# Design review: a minibinder for a bacterial GIY-YIG domain protein

The binder covered a mixed surface on a bacterial GIY-YIG domain-containing protein: a strand, neighbouring helices and loops, with aromatic and aliphatic side chains flanked by basic ones. All structures and binding outcomes here were computed, not measured.

Target sequence: MIACYILRCADLSYYVGSTRNLEHRLEQHASGMGSAYTAKRLPVELMWFAEFDRIDDAYLLEKRIQGWSRAKREALIAGRFNDLPALSRKKFPRAAG

Starting binder, 90 residues: QNLKDLSGLSAETFYKDFLEFIKGLKKAIKDYKKAKKKKSESAEEAKKKLKEKAKEHLEEFDKIKKDVKNELFEEYKLILVLMVKSAFQQ

Predicted structure:
Amino acid sequence: MIACYILRCADLSYYVGSTRNLEHRLEQHASGMGSAYTAKRLPVELMWFAEFDRIDDAYLLEKRIQGWSRAKREALIAGRFNDLPALSRKKFPRAAG
Amino acid sequence: QNLKDLSGLSAETFYKDFLEFIKGLKKAIKDYKKAKKKKSESAEEAKKKLKEKAKEHLEEFDKIKKDVKNELFEEYKLILVLMVKSAFQQ
């Protein structure tokens, strides 16, 4: 499946990626052939994913989540969607006036 | 309401309105999970119904006046999309 995904690494850091084939990409990561980042931090665990019809959309989401704080990534993983609006609002402080 | 007050939604007002969109979409997701668990309809039919409800919510969200920064509007829209995609993980 075409997907955007989040792995939790052995050091509890998160890796965000996108792929045309999630099952194959997870095998690559598990074997240490996925990326230099995850290869140094095995084992990894799939924490979240979303399926897409187009790789371009999965890649755009990857870029968006890579800009997120750890708190926002953890809220997404846990399904705490009520927390995301407030966390996002703090990033965009009100204009004067 | 004064027509010159074109920013009828502040970031705070927009945040509160958005919480109602989350609440409505949560209900649709709950109905999906219930239908899937009961097997009262096929998994494909239940998924189609949630996709239709989600599309309706996103269309209504797109109709909201954009009195806030576009980045905030698009971030909130993304949250709605992610709620639905996360529900399909099960």

The binder's third helix ran from target Phe92, past Trp68 and Phe81, to the strand bearing Trp48 and Phe49. Its first helix lay over target Asn82, Pro85 and Arg89. Each step applied its replacements to the running best and was compared with it.

## Step 1: p.Ile79Val

Once p.Ile79Val was adopted, the binder was predicted to bind far more loosely. Binder Ile79, in the third helix, had rested against target Leu84 and Pro85. Valine is one carbon shorter and may have left a gap, but the variant could not be placed reliably. Isoleucine stayed.

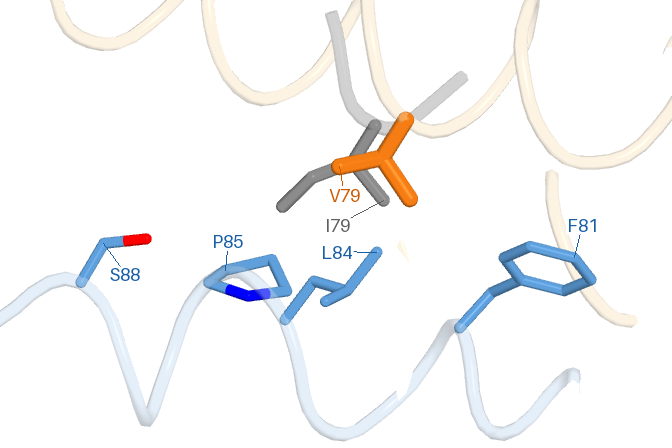
Binder p.Ile79Val beside target Phe81, Leu84, Pro85 and Ser88, with the old side chain gray, the new one orange and target residues blue. Only one of the repeated predictions is pictured each time, with dashes for its possible hydrogen bonds; a bond that most other predictions lack is treated as absent in the text.

## Step 2: p.Met83Leu

When p.Met83Leu went into the binder, predicted affinity fell sharply. Binder Met83, a turn further along, had lain against target Phe81, and the variant found no dependable binding position. Leucine is also hydrophobic, so its shorter, branched shape was the likelier problem. Methionine was retained.

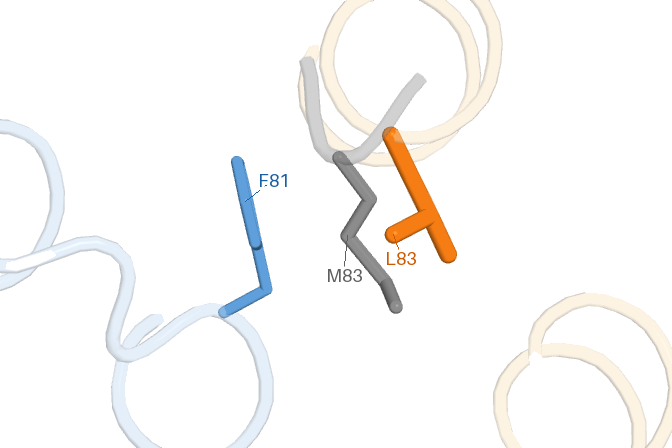
Binder p.Met83Leu beside target Phe81.

## Step 3: p.Glu71Pro + p.Leu72Glu + p.Gln89Ser

With p.Glu71Pro + p.Leu72Glu + p.Gln89Ser introduced, modelled binding weakened greatly. Binder Glu71 and Leu72 had touched target Phe92, and binder Gln89 had met target Phe49. No trustworthy arrangement emerged. Proline can disturb a helix and glutamate suits an aromatic face poorly, but no single replacement could be blamed. The set was dropped.

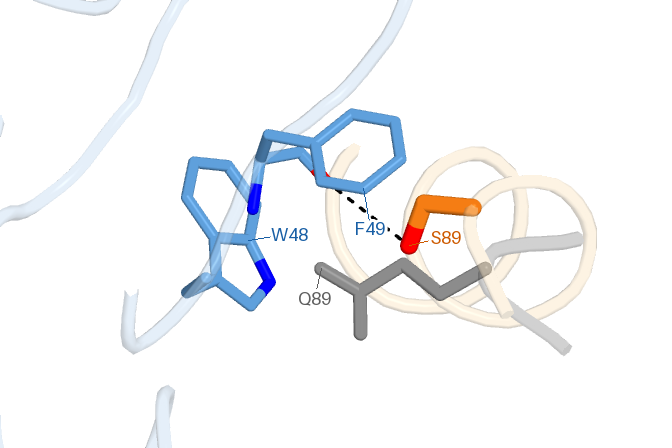
Binder p.Gln89Ser beside target Trp48 and Phe49.

## Step 4: p.Met83Lys

The p.Met83Lys variant looked, in prediction, like a far worse binder than the running best. Lysine only grazed target Phe81 and Asn82, its charge probably ill suited to the ring that methionine had covered. The binder shifted, gaining third-helix contacts with target Arg64, Trp68 and Phe81 while pulling its Tyr15 off target Pro85, Ala86 and Arg89. The replacement was discarded.

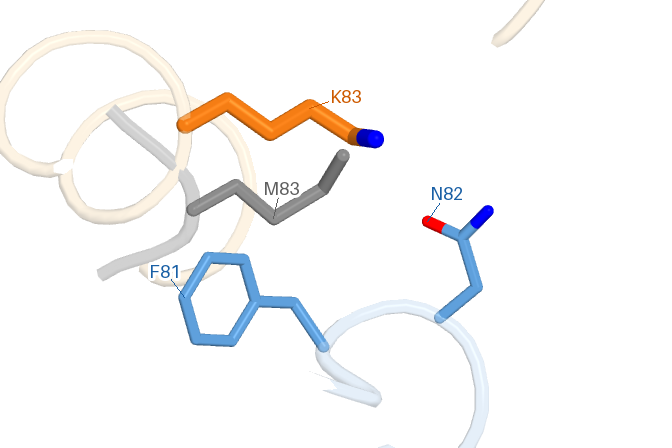
Binder p.Met83Lys beside target Phe81 and Asn82.

## Step 5: p.Lys69Pro + p.Val81Leu + p.Gln89Ser

Once p.Lys69Pro + p.Val81Leu + p.Gln89Ser was adopted, the binder was predicted to bind more tightly. Binder Ser89 still touched target Phe49 and added a hydrogen bond to its backbone, which a short hydroxyl side chain suits. Binder Leu72 also reached target Ser88.

Neither binder Pro69, in a loop, nor Leu81, in the third helix, made a lasting target contact, though they may have steadied the fold. Credit belonged to the set, which became the running best.

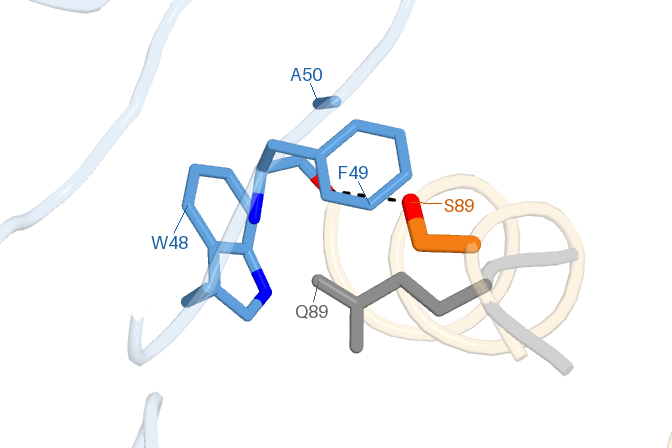
Binder p.Gln89Ser beside target Trp48, Phe49 and Ala50.

## Step 6: p.Leu9Glu + p.Tyr15Asn

When p.Leu9Glu + p.Tyr15Asn went in, computed affinity fell. Binder position 9 had no stable contact either way, but Tyr15 had spread over target Pro85, Ala86 and Arg89, and the smaller asparagine held none of them. The binder moved, also losing the hydrogen bond from its Glu75 to target Trp68. Removal of the ring was the likelier cause, and the pair was dropped.

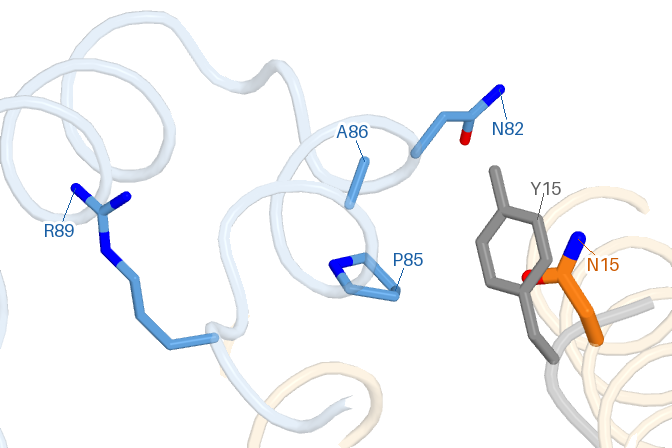
Binder p.Tyr15Asn beside target Asn82, Pro85, Ala86 and Arg89.

## Step 7: p.Lys26Arg + p.Lys47Leu + p.Leu82Ser

With p.Lys26Arg + p.Lys47Leu + p.Leu82Ser introduced, predicted binding weakened severely. Binder Lys26 had hydrogen-bonded to target Asn82, Lys47 had brushed target Glu51, and Leu82 had nestled among target Trp48, Leu61, Trp68 and Leu76. The variant's placement was uncertain. A small, polar serine in that hydrophobic pocket was the main suspect, though never tested alone. None was kept.

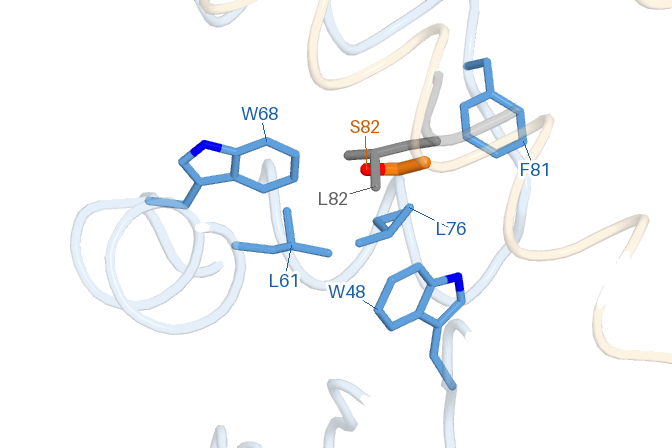
Binder p.Leu82Ser, laid onto the earlier design's pose, beside target Trp48, Leu61, Trp68, Leu76 and Phe81.

## Step 8: p.Ile22Met + p.Ser86Thr

The p.Ile22Met + p.Ser86Thr variant looked like a better binder than the running best in the model. In the binder's first helix, Met22 kept target Pro85 and traded Asn82 for Phe81. Binder Thr86 preserved serine's hydrogen bond to target Trp48 and its contact with Phe81, while adding a methyl group. Either or both may have covered that ring better, and the pair was carried forward.

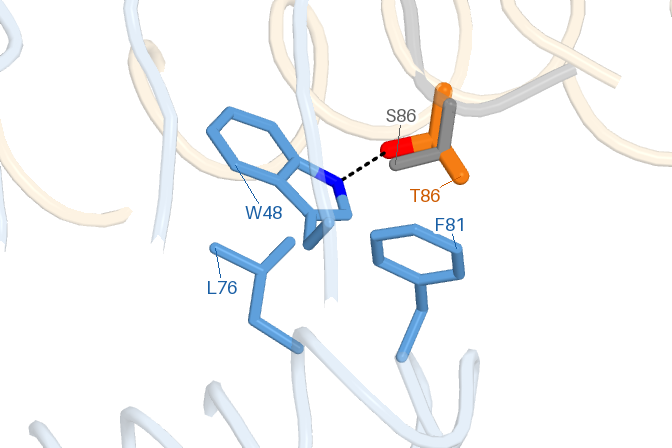
Binder p.Ser86Thr beside target Trp48, Leu76 and Phe81.

## Step 9: p.Glu12Met + p.Glu71Gln + p.Leu72Trp

Once p.Glu12Met + p.Glu71Gln + p.Leu72Trp was adopted, the binder was expected to bind much more loosely. Uncharged binder Met12 lost the salt bridge to target Arg89, and Gln71 left target Phe92. Bulky binder Trp72 kept target Phe92 but exchanged Ser88 for Pro93. Binder Tyr15 and Met22 also shed contacts, suggesting a loosened first helix. The set was discarded.

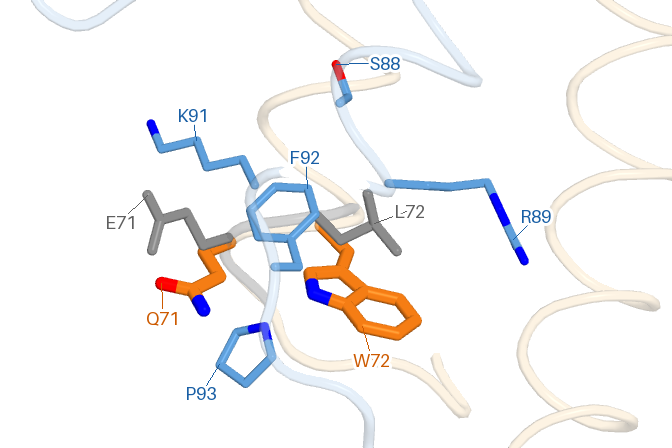
Binder p.Leu72Trp + p.Glu71Gln beside target Ser88, Arg89, Lys91, Phe92 and Pro93.

## Step 10: p.Glu12Asp + p.Glu75Val + p.Met83Gln

When p.Glu12Asp + p.Glu75Val + p.Met83Gln went in, modelled affinity dropped steeply. No credible placement was found. Binder Glu75 had formed salt bridges with target Arg64 and Lys72 and a hydrogen bond to Trp68, which valine cannot supply. The set also shortened the acid facing target Arg89 and put an amide where methionine had met target Phe81. Any of these could have mattered, and none was kept.

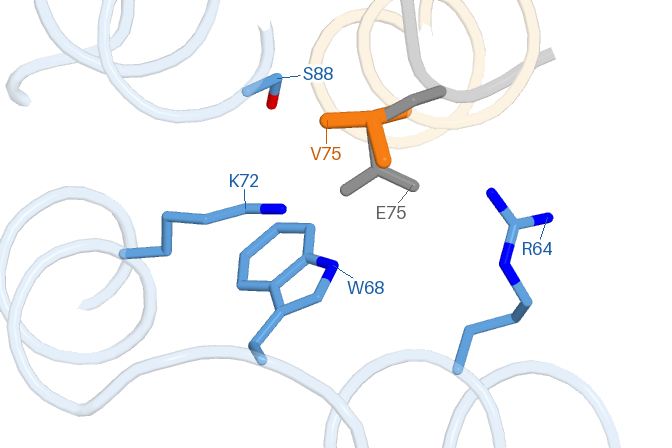
Binder p.Glu75Val, laid onto the earlier design's pose, beside target Arg64, Trp68, Lys72 and Ser88.

## Step 11: p.Met83Val

With p.Met83Val introduced, computed binding became much weaker. Valine still touched target Phe81, but binder Met22 lost target Pro85. The short, branched side chain may have altered how the neighbouring helices sat on the target. Met83 remained.

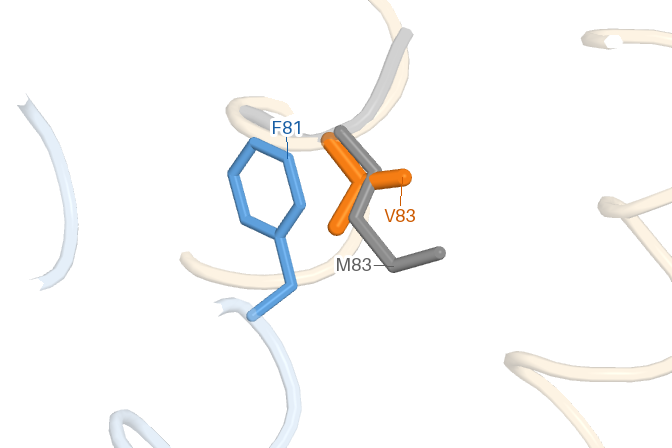
Binder p.Met83Val beside target Phe81.

## Step 12: p.Lys26Gln

The p.Lys26Gln variant looked like a better predicted binder than the running best. Glutamine kept the first helix's hydrogen bond to target Asn82, and binder Leu78 gained contact with target Trp68. A neutral amide can both donate and accept hydrogen bonds and may have suited asparagine better than a charged amine. This became the running best.

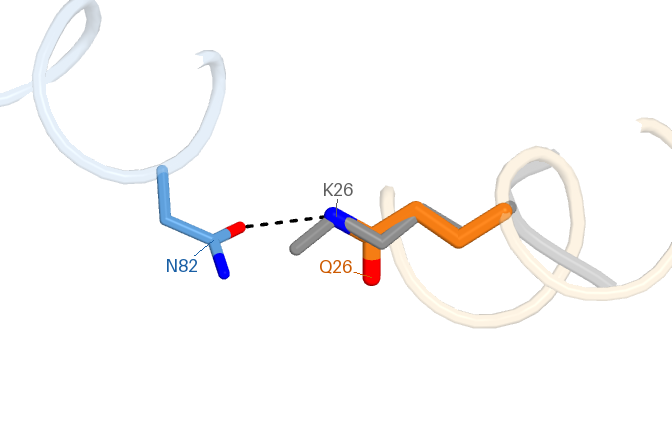
Binder p.Lys26Gln beside target Asn82.

## Step 13: p.Met83Ile

Once p.Met83Ile was adopted, the binder was predicted to bind more loosely. Isoleucine still met target Phe81, so the contacts did not explain the decline. Methionine's flexible, sulfur-bearing chain may simply have fitted the ring better, and it stayed.

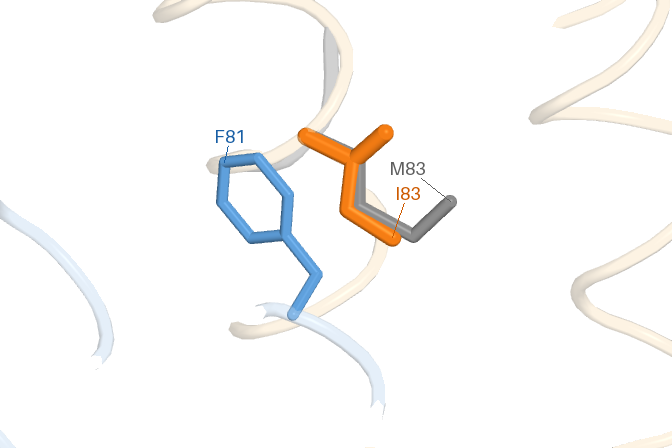
Binder p.Met83Ile beside target Phe81.

## Step 14: p.Asn2Ser + p.Glu59Asp + p.Met83Ile

When p.Asn2Ser + p.Glu59Asp + p.Met83Ile went in, expected affinity fell a long way. Binder positions 2, near the N-terminus, and 59, in the second helix, had no lasting target contact before or after, and Ile83 again touched target Phe81. Nothing at the interface explained why this fared worse than isoleucine alone. The set was dropped.

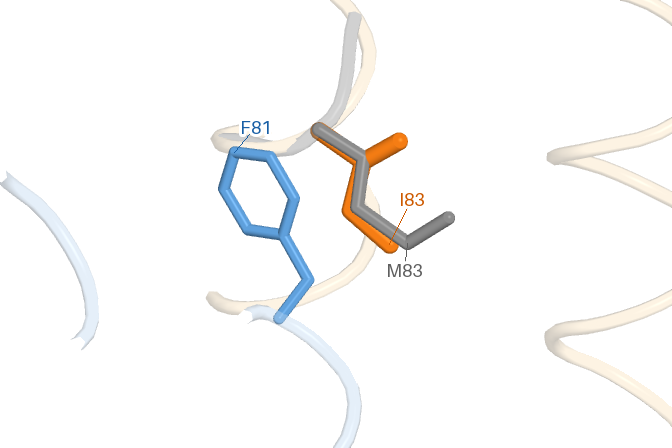
Binder p.Met83Ile beside target Phe81.

## Step 15: p.Ser7Pro + p.Tyr15Lys + p.Met83Ile

With p.Ser7Pro + p.Tyr15Lys + p.Met83Ile introduced, modelled binding weakened greatly. Binder Pro7 skimmed target Arg94, and Ile83 stayed on target Phe81. Binder Lys15 abandoned tyrosine's patch for target Leu87, perhaps repelled by Arg89. The binder shifted, and its Glu12, Leu19 and Gln26 lost target Arg89, Pro85 and Asn82, respectively. The set was not kept.

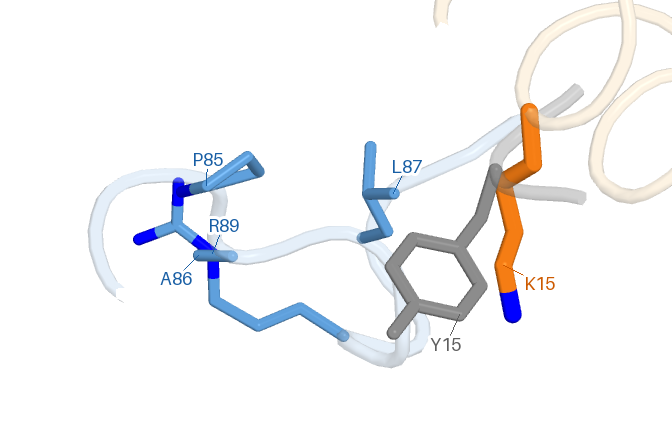
Binder p.Tyr15Lys beside target Pro85, Ala86, Leu87 and Arg89.

## Step 16: p.Leu9Asp

In prediction, the p.Leu9Asp variant looked neither better nor worse than the running best. Neither side chain held a steady target contact from this first-helix position. Tolerance of an acid here pointed further to the loss of binder Tyr15 as the trouble in step 6. Leucine stayed.

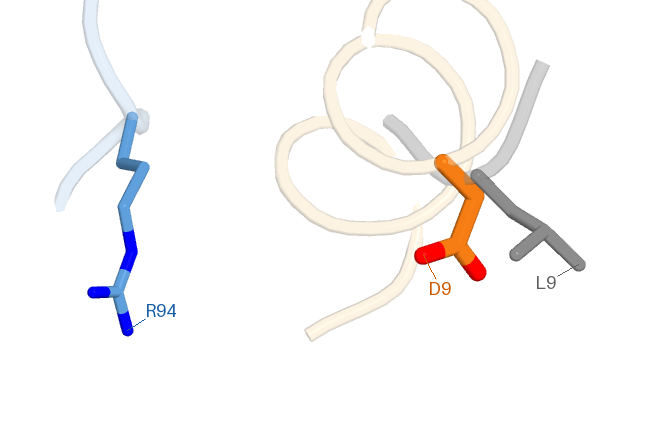
Binder p.Leu9Asp beside target Arg94.

## Step 17: p.Glu75Trp + p.Ser89Val

Once p.Glu75Trp + p.Ser89Val was adopted, the binder was computed to bind more loosely. Binder Trp75 lay against target Trp68, Lys72, Leu84 and Ser88 and hydrogen-bonded to the Leu84 backbone, but gave up glutamate's salt bridges. Binder Val89 and Tyr76 lost their hydrogen bonds to the backbone of target Phe49 and Pro85, respectively. The added bulk apparently did not repay the lost polar interactions, and the pair was dropped.

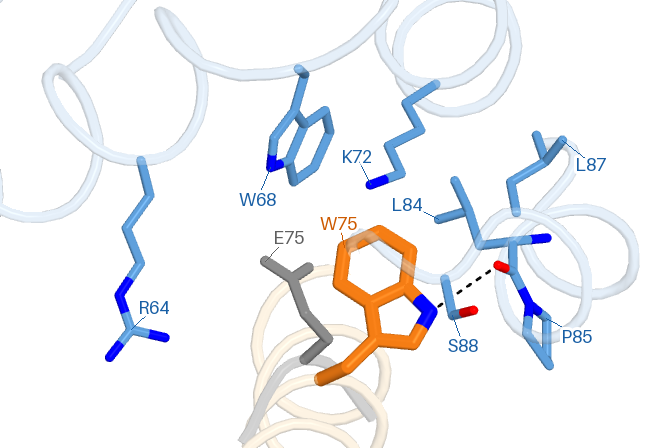
Binder p.Glu75Trp beside target Arg64, Trp68, Lys72, Leu84, Pro85, Leu87 and Ser88.

## Step 18: p.Ser89Phe

When p.Ser89Phe went in, predicted affinity fell sharply. The ring touched target Trp48 and Phe49 but could not hydrogen-bond to the Phe49 backbone. As with valine, this suggested that the strand favored a small polar partner. Serine was retained.

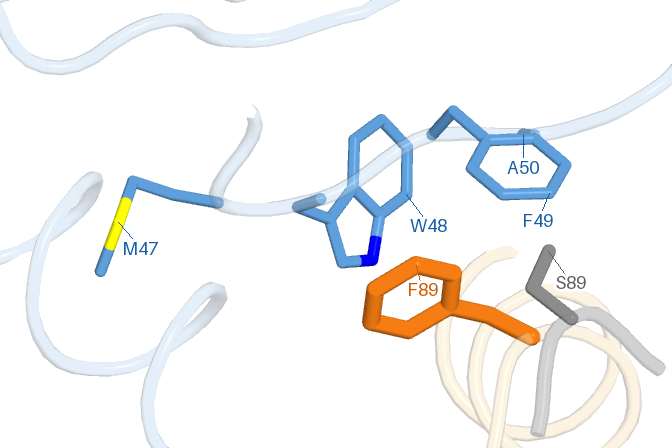
Binder p.Ser89Phe beside target Met47, Trp48, Phe49 and Ala50.

## The resulting design

The best design came from step 12 and carried p.Ile22Met + p.Lys26Gln + p.Lys69Pro + p.Val81Leu + p.Ser86Thr + p.Gln89Ser. It was predicted to bind far better than the start, with a confidently modelled interface.

Final binder: QNLKDLSGLSAETFYKDFLEFMKGLQKAIKDYKKAKKKKSESAEEAKKKLKEKAKEHLEEFDKIKKDVPNELFEEYKLILLLMVKTAFSQ

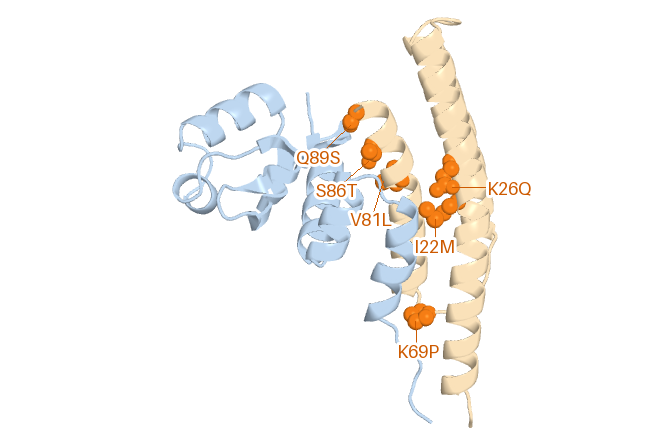
The whole final complex, with the target pale blue, the binder pale orange and side chains that differ from the start as orange spheres.

## What this target wants

The predictions favored a closely fitted hydrophobic center on the binder's third helix: Ile79 against target Leu84 and Pro85, Leu82 in the pocket between target Trp48 and Trp68, and Met83 on target Phe81. Around it, the favored designs had binder Glu75 paired with target Arg64 and Lys72, Leu72 on target Phe92, and small hydroxyl side chains at binder positions 86 and 89 hydrogen-bonding to the target's strand.

On the first helix, they had an acid at binder position 12 for target Arg89, an aromatic ring at 15 over target Pro85, methionine at 22 reaching target Phe81, and a neutral amide at 26 for target Asn82. Several of these preferences rested only on combined replacements.

The predictions argued against shortening binder Ile79, putting branched or charged side chains in place of Met83, removing the Tyr15 ring, or trading salt bridges and hydrogen bonds for hydrophobic bulk.